The starting design was a nanobody set against a Kazal-like domain-containing protein from Myxococcota. All poses and binding effects described here came from structure-based prediction, not from measurement.

Target: MPTRFTALLGVGLFLASACATDPMGDCTSRCETRRTSRCMGFRGEEDCAAICADAQGEYDRSRDAALEIECEVEFDASYACEASVAACSPSGATCASERAAYGECLRTVCERLPEREECVEP

Starting nanobody: QVQLVESGGGLVQAGGSLRLSCAASGSVFGGGESGWYRQAPGKQRELVAAIYPFGFILYADSVKGRFTLSRDNAKNTVYLQMNSLKPEDTAVYYCNVDNGGQYWGQGTQVTVSS

The two are predicted to dock like this:
């Protein structure tokens, strides 16, 4: 994972900044954890590589959409929390505040502009 | 308290289509996990389709290519478009949301006749 900050400004002063996002790794790790833990709906035989094949693309599209509607701060906080959750359920409880903040930001925009792509997820 | 209301079930001939809707009372879908499960008589409840945060969608092998899950966050509604229905798709379909608490709808009957 490239760490843009450490390459440019030295190590110690800005290491509190985030590492580069790894959507493929994040998706795969969550999928594998749910598969091995036999979370509801998982049979233990899922092909996580196939399921996560477009994880980078999905992340890029979602983040760009969040940036365009000025919800990128809430999106990034929600994503970072969700990417760190290791268990089936109730993982929702762990990230409830972050989800709510992003959801409220999104809701506010979608009330004004319901036709926007980010207001209807495929 | 969140309540989920399913609609769109019914009787349809094989090869036909139905669209299930699950509307939530409250903002529960943004960023959360949501989807559809089904239970046929004498069988265990099984996943049909679920959307997870950030574009991670899981479909049961038996419905891939025929069913499409989508979510409208403005309307707090998740949809299941079911095409090319087969008699083995006959079941009670349940909406599920996990956003910090787990919520289930009452279920809607889908019956596919030959």
């Amino acid at each position: 994972m490239p760490t843009r900050f450490t390459a440019l400004l030295g190590v110690g002063l800005f290491l509190a900044s985030a590492c580069a996002t790894d959507p493929m790794g994040d998706c795969t790790s969550r999928c594998e954890t749910r598969r091995t833990s036999r979370c509801m709906g998982f049979r233990g035989e899922e092909d996580c590589a196939a399921i996560c094949a477009d994880a980078q693309g999905e992340y890029d599209r979602s983040r760009d959409a969040a940036l365009e509607i000025e919800c990128e701060v809430e999106f990034d906080a929600s994503y970072a929390c969700e990417a760190s959750v290791a268990a089936c359920s109730p993982s929702g409880a762990t990230c409830a505040s972050e989800r709510a903040a992003y959801g409220e930001c999104l809701r506010t925009v979608c009330e004004r502009l319901p036709e926007r792509e980010e207001c209807v997820e495929p | 308290q969140v309540q989920l209301v399913e609609s769109g079930g019914g009787l349809v001939q094989a090869g036909g289509s139905l669209r299930l809707s699950c509307a939530a009372s409250g903002s529960v879908f943004g960023g959360g996990e949501s989807g559809w499960y089904r239970q046929a008589p004498g069988k265990q409840r099984e996943l049909v389709a679920a959307i997870y945060p950030f574009g991670f969608i899981l479909y049961a092998d038996s419905v891939k290519g025929r069913f499409t899950l989508s979510r409208d966050n403005a309307k707090n509604t998740v949809y299941l478009q079911m095409n090319s229905l087969k008699p083995e798709d006959t079941a009670v379909y349940y909406c599920n949301v996990d956003n910090g608490g787990q919520y289930w709808g009452q279920g809607t009957q889908v019956t596919v006749s030959s």

Residues are numbered sequentially along each chain, not by an antibody scheme. The nanobody's CDR2 lay across the target's helices, with F54 against F75, S78, Y79 and E82, and F56 against C27, C31, F42 and I51. In CDR1, E33 formed a salt bridge with target R34. Framework residues Y37, L47 and W104 met the target loop at M40 and G41, while R71 and N73 hydrogen-bonded to the target's tail.

The first mutant carried E33I and F56H, and its predicted change in binding was a large decrease. No reliable pose emerged. Isoleucine could not keep the salt bridge to target R34, and histidine was more polar than the phenylalanine that had lain against target C27, C31, F42 and I51. Either could have been responsible.

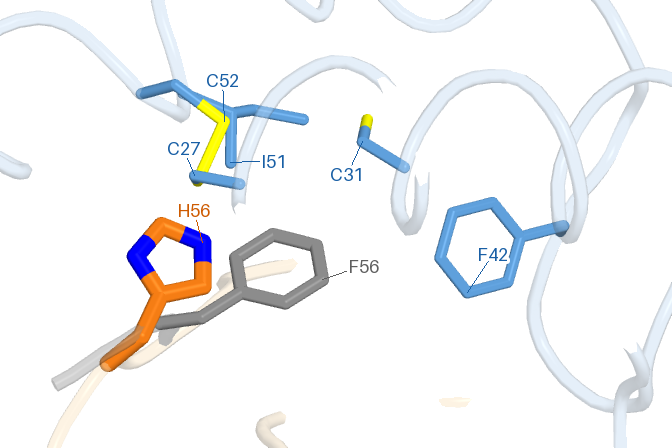
F56H overlaid on the earlier pose near target C27, C31, F42 and I51, with the old side chain gray, the new one orange and target residues blue. These views use one predicted model apiece and draw its polar contacts as dashes; the text goes by what most predictions agree on, which may be fewer bonds.

The predicted affinity with I51F and L58K, both in CDR2, exceeded that of the starting design. Like the leucine before it, K58 lay against target F42 and E46, but its amine added a salt bridge to E46 and a hydrogen bond to the G41 backbone. Binder position 51 only grazed the target's tail before and after. Lysine was therefore the likelier contributor, though it was not tested alone. This mutant became the incumbent.

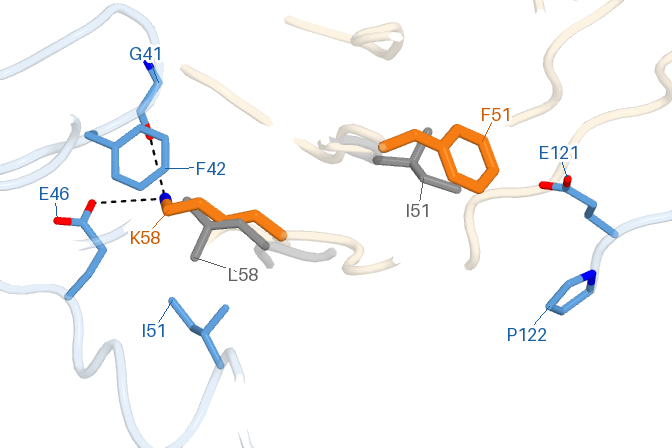
L58K and I51F with target G41, F42, E46, I51, E121 and P122.

In the presence of G31P and F51Q, modelled binding appeared greatly diminished, and no dependable pose was found. G31 had only brushed target R99, and F51 target E121, so lost contacts explained little. Proline may have restricted the CDR1 backbone, or glutamine may have supported CDR2 poorly.

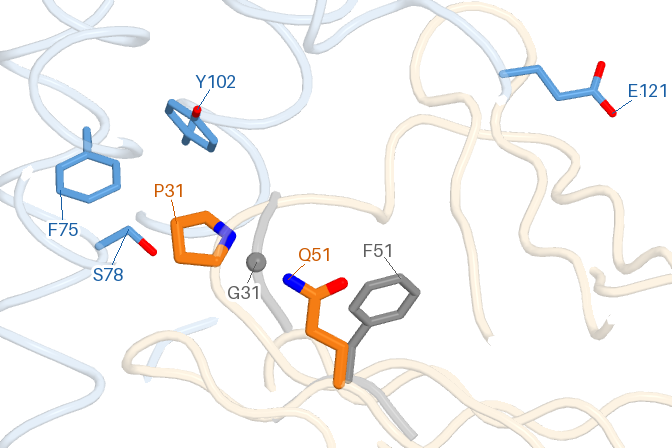
G31P and F51Q with target F75, S78, Y102 and E121.

Against the incumbent, F54T with F56L was predicted to be far weaker and could not be placed with confidence. F54 had covered target D26, C27, R30, Y79, E82 and A83, and F56 had touched C27 and I51. Replacing both rings with smaller side chains probably removed too much of the CDR2 contact surface.

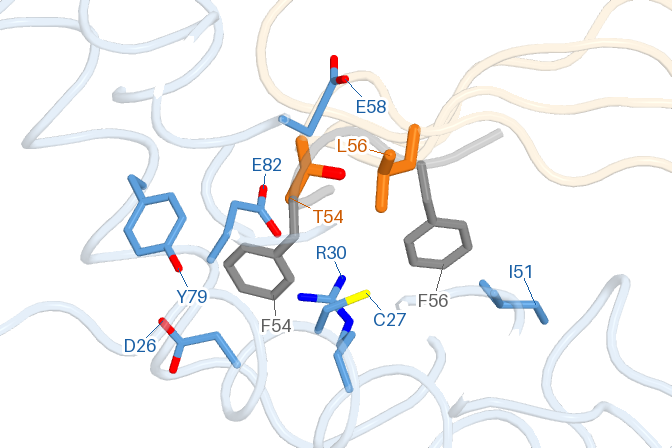
F54T and F56L overlaid on the earlier pose near target C27, R30, I51, Y79 and E82.

For G32D, the computed change in binding was an increase. The CDR1 glycine had scarcely reached target R99, whereas aspartate formed a salt bridge with it. This substitution stood alone, so the gain was its own, plausibly through that charge pairing. D32 joined F51 and K58 in the incumbent.

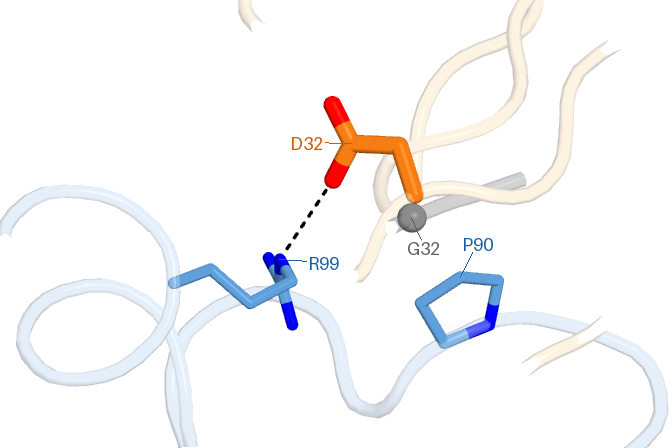
G32D with target P90 and R99.

The affinity expected from I57R and D98L trailed the incumbent's. In CDR3, D98 had rested on target P90, but leucine only skimmed S89, G92 and R99, and neighbouring binder N99 lost its backbone hydrogen bond to target R99. Position 57 went from no steady contact to a faint one with target E121. A new hydrogen bond from binder N73 to the target E118 backbone apparently did not compensate.

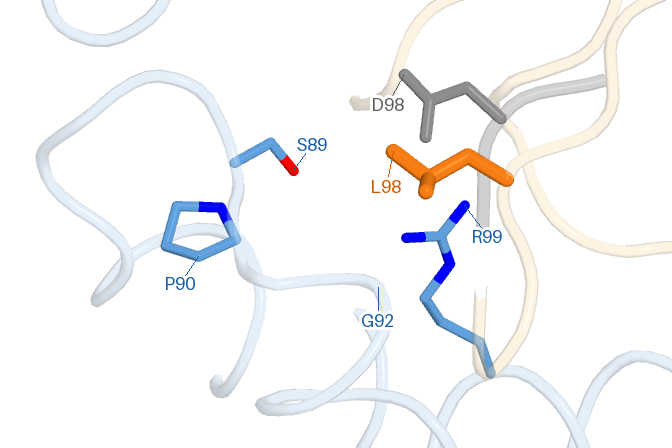
D98L with target S89, P90, G92 and R99.

With D32Y and F56N, predicted binding fell sharply and no credible pose remained. Tyrosine removed the charge that had paired with target R99, while asparagine put a small polar group against the nonpolar target C27 and I51. The two effects could not be separated.

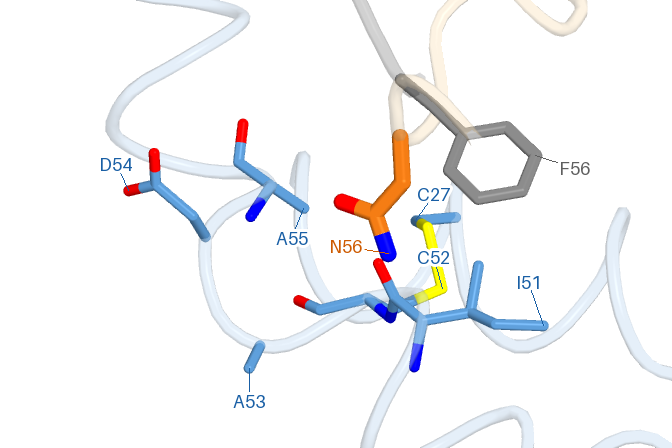
F56N overlaid on the earlier pose near target C27, I51 and C52.

Q102D was modelled as far weaker than the incumbent. The CDR3 glutamine had leaned on target M40, and the shorter, charged aspartate held no steady contact. Binder P53 gained contact with target E82, but binder E33 also came close to that like charge. Lost methionine packing and this repulsion may both have contributed.

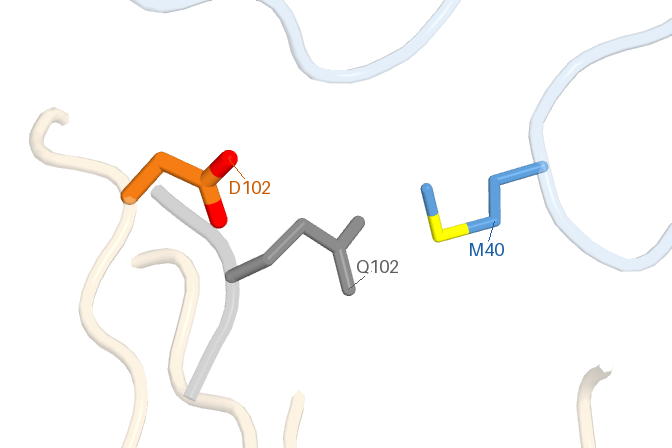
Q102D with target M40.

The predicted effect of G55S and G100V was a large decrease in binding, with no trustworthy pose. G55 had lightly touched target E58, and G100 the target loop at S89, P90 and G92. Such slight contacts did not explain the result, although a branched valine may have crowded that loop or strained CDR3.

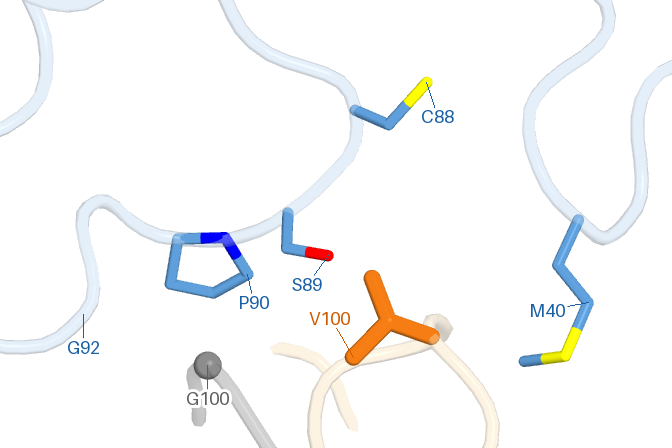
G100V overlaid on the earlier pose near target S89, P90 and G92.

The computed affinity with F54K and G55F far exceeded the incumbent's. F55 took over the surface that F54 had covered, target D26, R30, Y79, E82 and A83. K54 lay along target F75, S78 and Y79, hydrogen-bonding to S78 and forming a salt bridge with E82. Binder F56 also regained target C31 and F42, and binder F51 settled against target P122. The pair seemed to work together, keeping a ring on the helices while adding a complementary charge. Both substitutions were carried into the new incumbent.

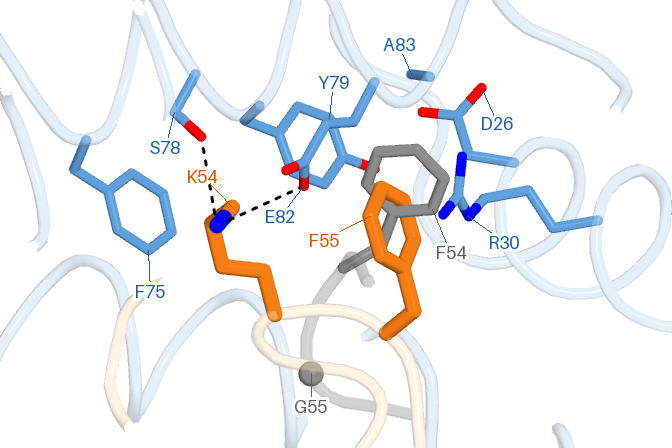
F54K and G55F with target D26, R30, F75, S78, Y79, E82 and A83.

In the presence of F55L and K58N, modelled binding was much reduced. Leucine kept most of the ring's contacts but missed target A83. Asparagine lost the salt bridge to target E46 and the hydrogen bond to G41, retaining only glancing contact. The bridge from binder K54 to target E82 also disappeared, as did two contacts with the target's tail, suggesting a loosening beyond the substituted sites.

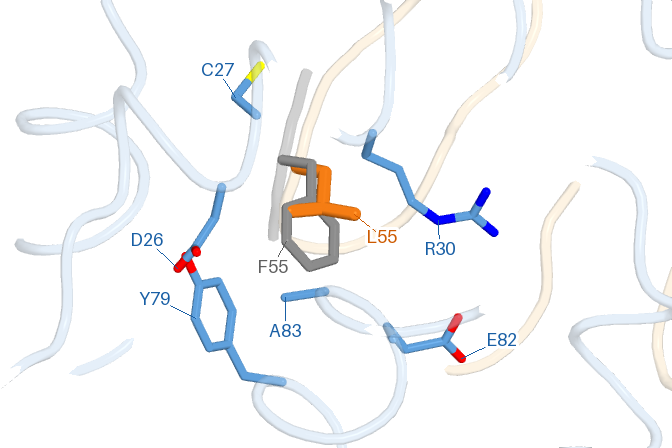
F55L with target D26, R30, Y79, E82 and A83.

V28I and the incumbent were predicted to be roughly equivalent. Both valine and isoleucine at this CDR1 position sat against target G103 and R107, and the extra carbon found no new partner. V28 was retained.

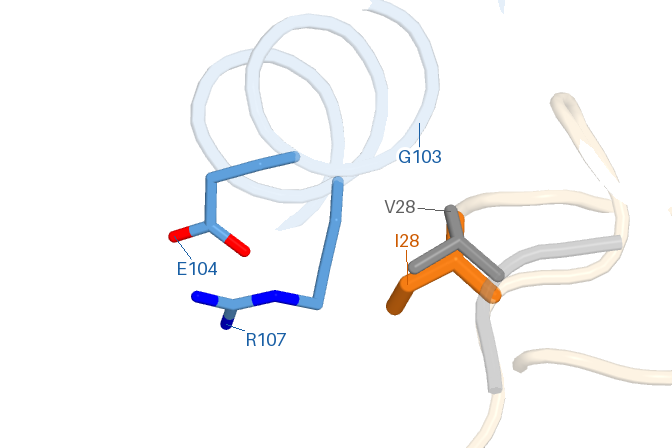
V28I with target G103, E104 and R107.

For E33D and Y52V, the modelled change in binding was a decrease. E33 had bridged to both target R30 and R34 and touched P90, but the shorter aspartate reached only R34. Valine kept the tyrosine's contact with target R34 and lost F42. The pose shifted, and binder R71 lost its backbone hydrogen bond to target E121. Reach seemed to matter at one or both positions.

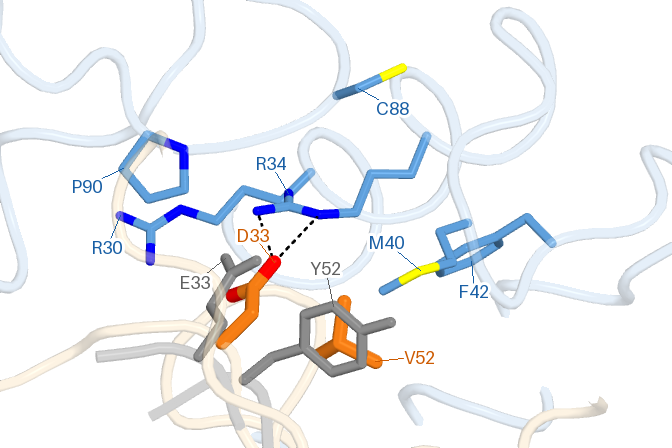
E33D and Y52V with target R30, R34, F42 and P90.

The affinity predicted for F55E and D98M fell far short of the incumbent's, and no pose could be trusted. Glutamate replaced a well-packed ring with a negative charge near the acidic target D26 and E82, a likely mismatch. Methionine also replaced the aspartate that had rested on target P90, so the cause stayed uncertain.

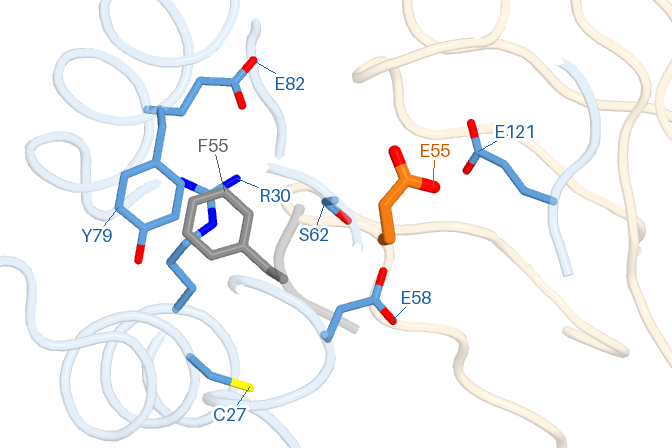
F55E overlaid on the earlier pose near target R30, Y79 and E82.

With G31K and F56M, computed binding appeared diminished. Methionine kept all of the ring's target partners, C27, C31, F42 and I51, and added R30. K31 only grazed target R99, a like charge. The pose shifted, and despite some new contacts, binder V28 left target G103 and R107 and binder E33 lost target R30. These CDR1 losses pointed tentatively to the lysine.

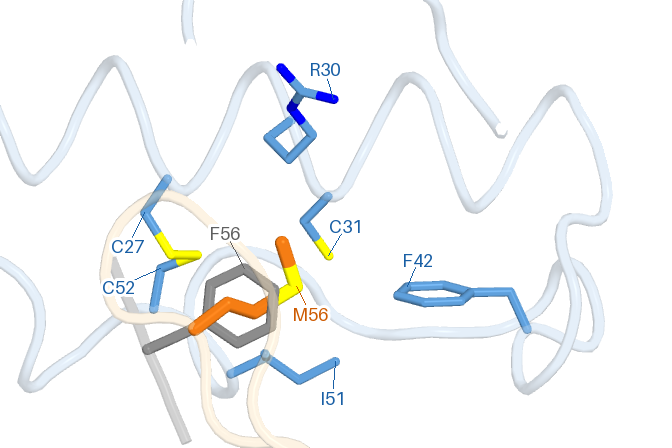
F56M with target C27, R30, C31, F42 and I51.

D32L was computed to bind about as well as the incumbent. In the incumbent's pose, D32 by now only brushed target R99, so there was no steady salt bridge to lose. Leucine packed against that arginine, while binder N99 lost its backbone hydrogen bond to it, perhaps an even trade. D32 stayed.

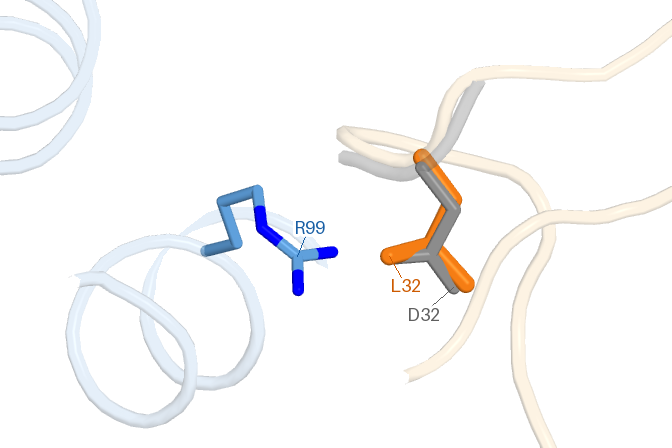
D32L with target R99.

The predicted change for G31T and Y52R was a large decrease, with no reliable pose. Y52 had lain against target R34 and F42, so arginine there would have brought a positive charge beside R34. Threonine added bulk where G31 had sat near target E82, R99, Y102 and G103. Either might have disrupted the fit.

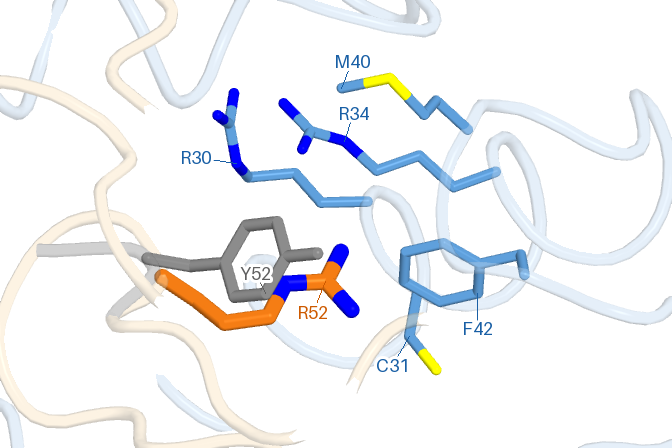
Y52R overlaid on the earlier pose near target R30, R34 and F42.

The best design overall carried G32D, I51F, F54K, G55F and L58K. It had a confidently modelled interface and was predicted to bind far better than the start.

Final nanobody: QVQLVESGGGLVQAGGSLRLSCAASGSVFGGDESGWYRQAPGKQRELVAAFYPKFFIKYADSVKGRFTLSRDNAKNTVYLQMNSLKPEDTAVYYCNVDNGGQYWGQGTQVTVSS

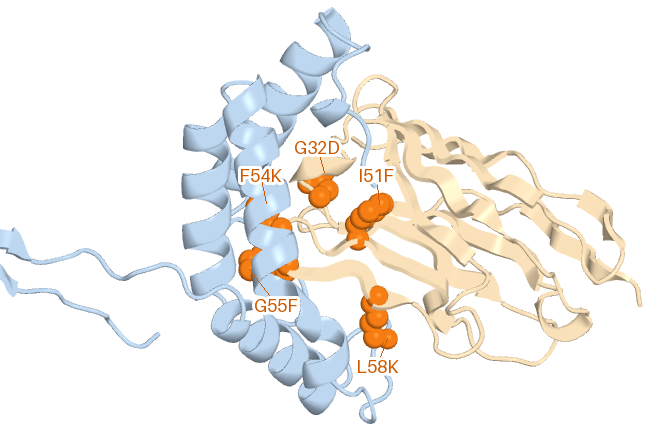
The final complex, with the target pale blue, the binder pale orange and side chains that differ from the start as orange spheres.

Taken together, the predictions favored a CDR2 with aromatic residues flanked by lysines: F55 on target R30, Y79 and A83, F56 on C27, C31, F42 and I51, and Y52 on R34 and F42, with K54 and K58 pairing with target E82 and E46. They also favored the long acidic E33 for target R30 and R34, and Q102 against target M40. Binder R71 and N73 secured the target's tail. Position 28 accepted valine or isoleucine, and position 32, where aspartate had improved on glycine, later accepted leucine.

The clearest thing to avoid was aspartate at binder position 102. The predictions also disfavored mutants that shrank the rings at 52, 55 or 56 or made them polar, shortened 33 or 58, or replaced G31, D98 or G100. Those warnings were less certain, because each came from paired substitutions.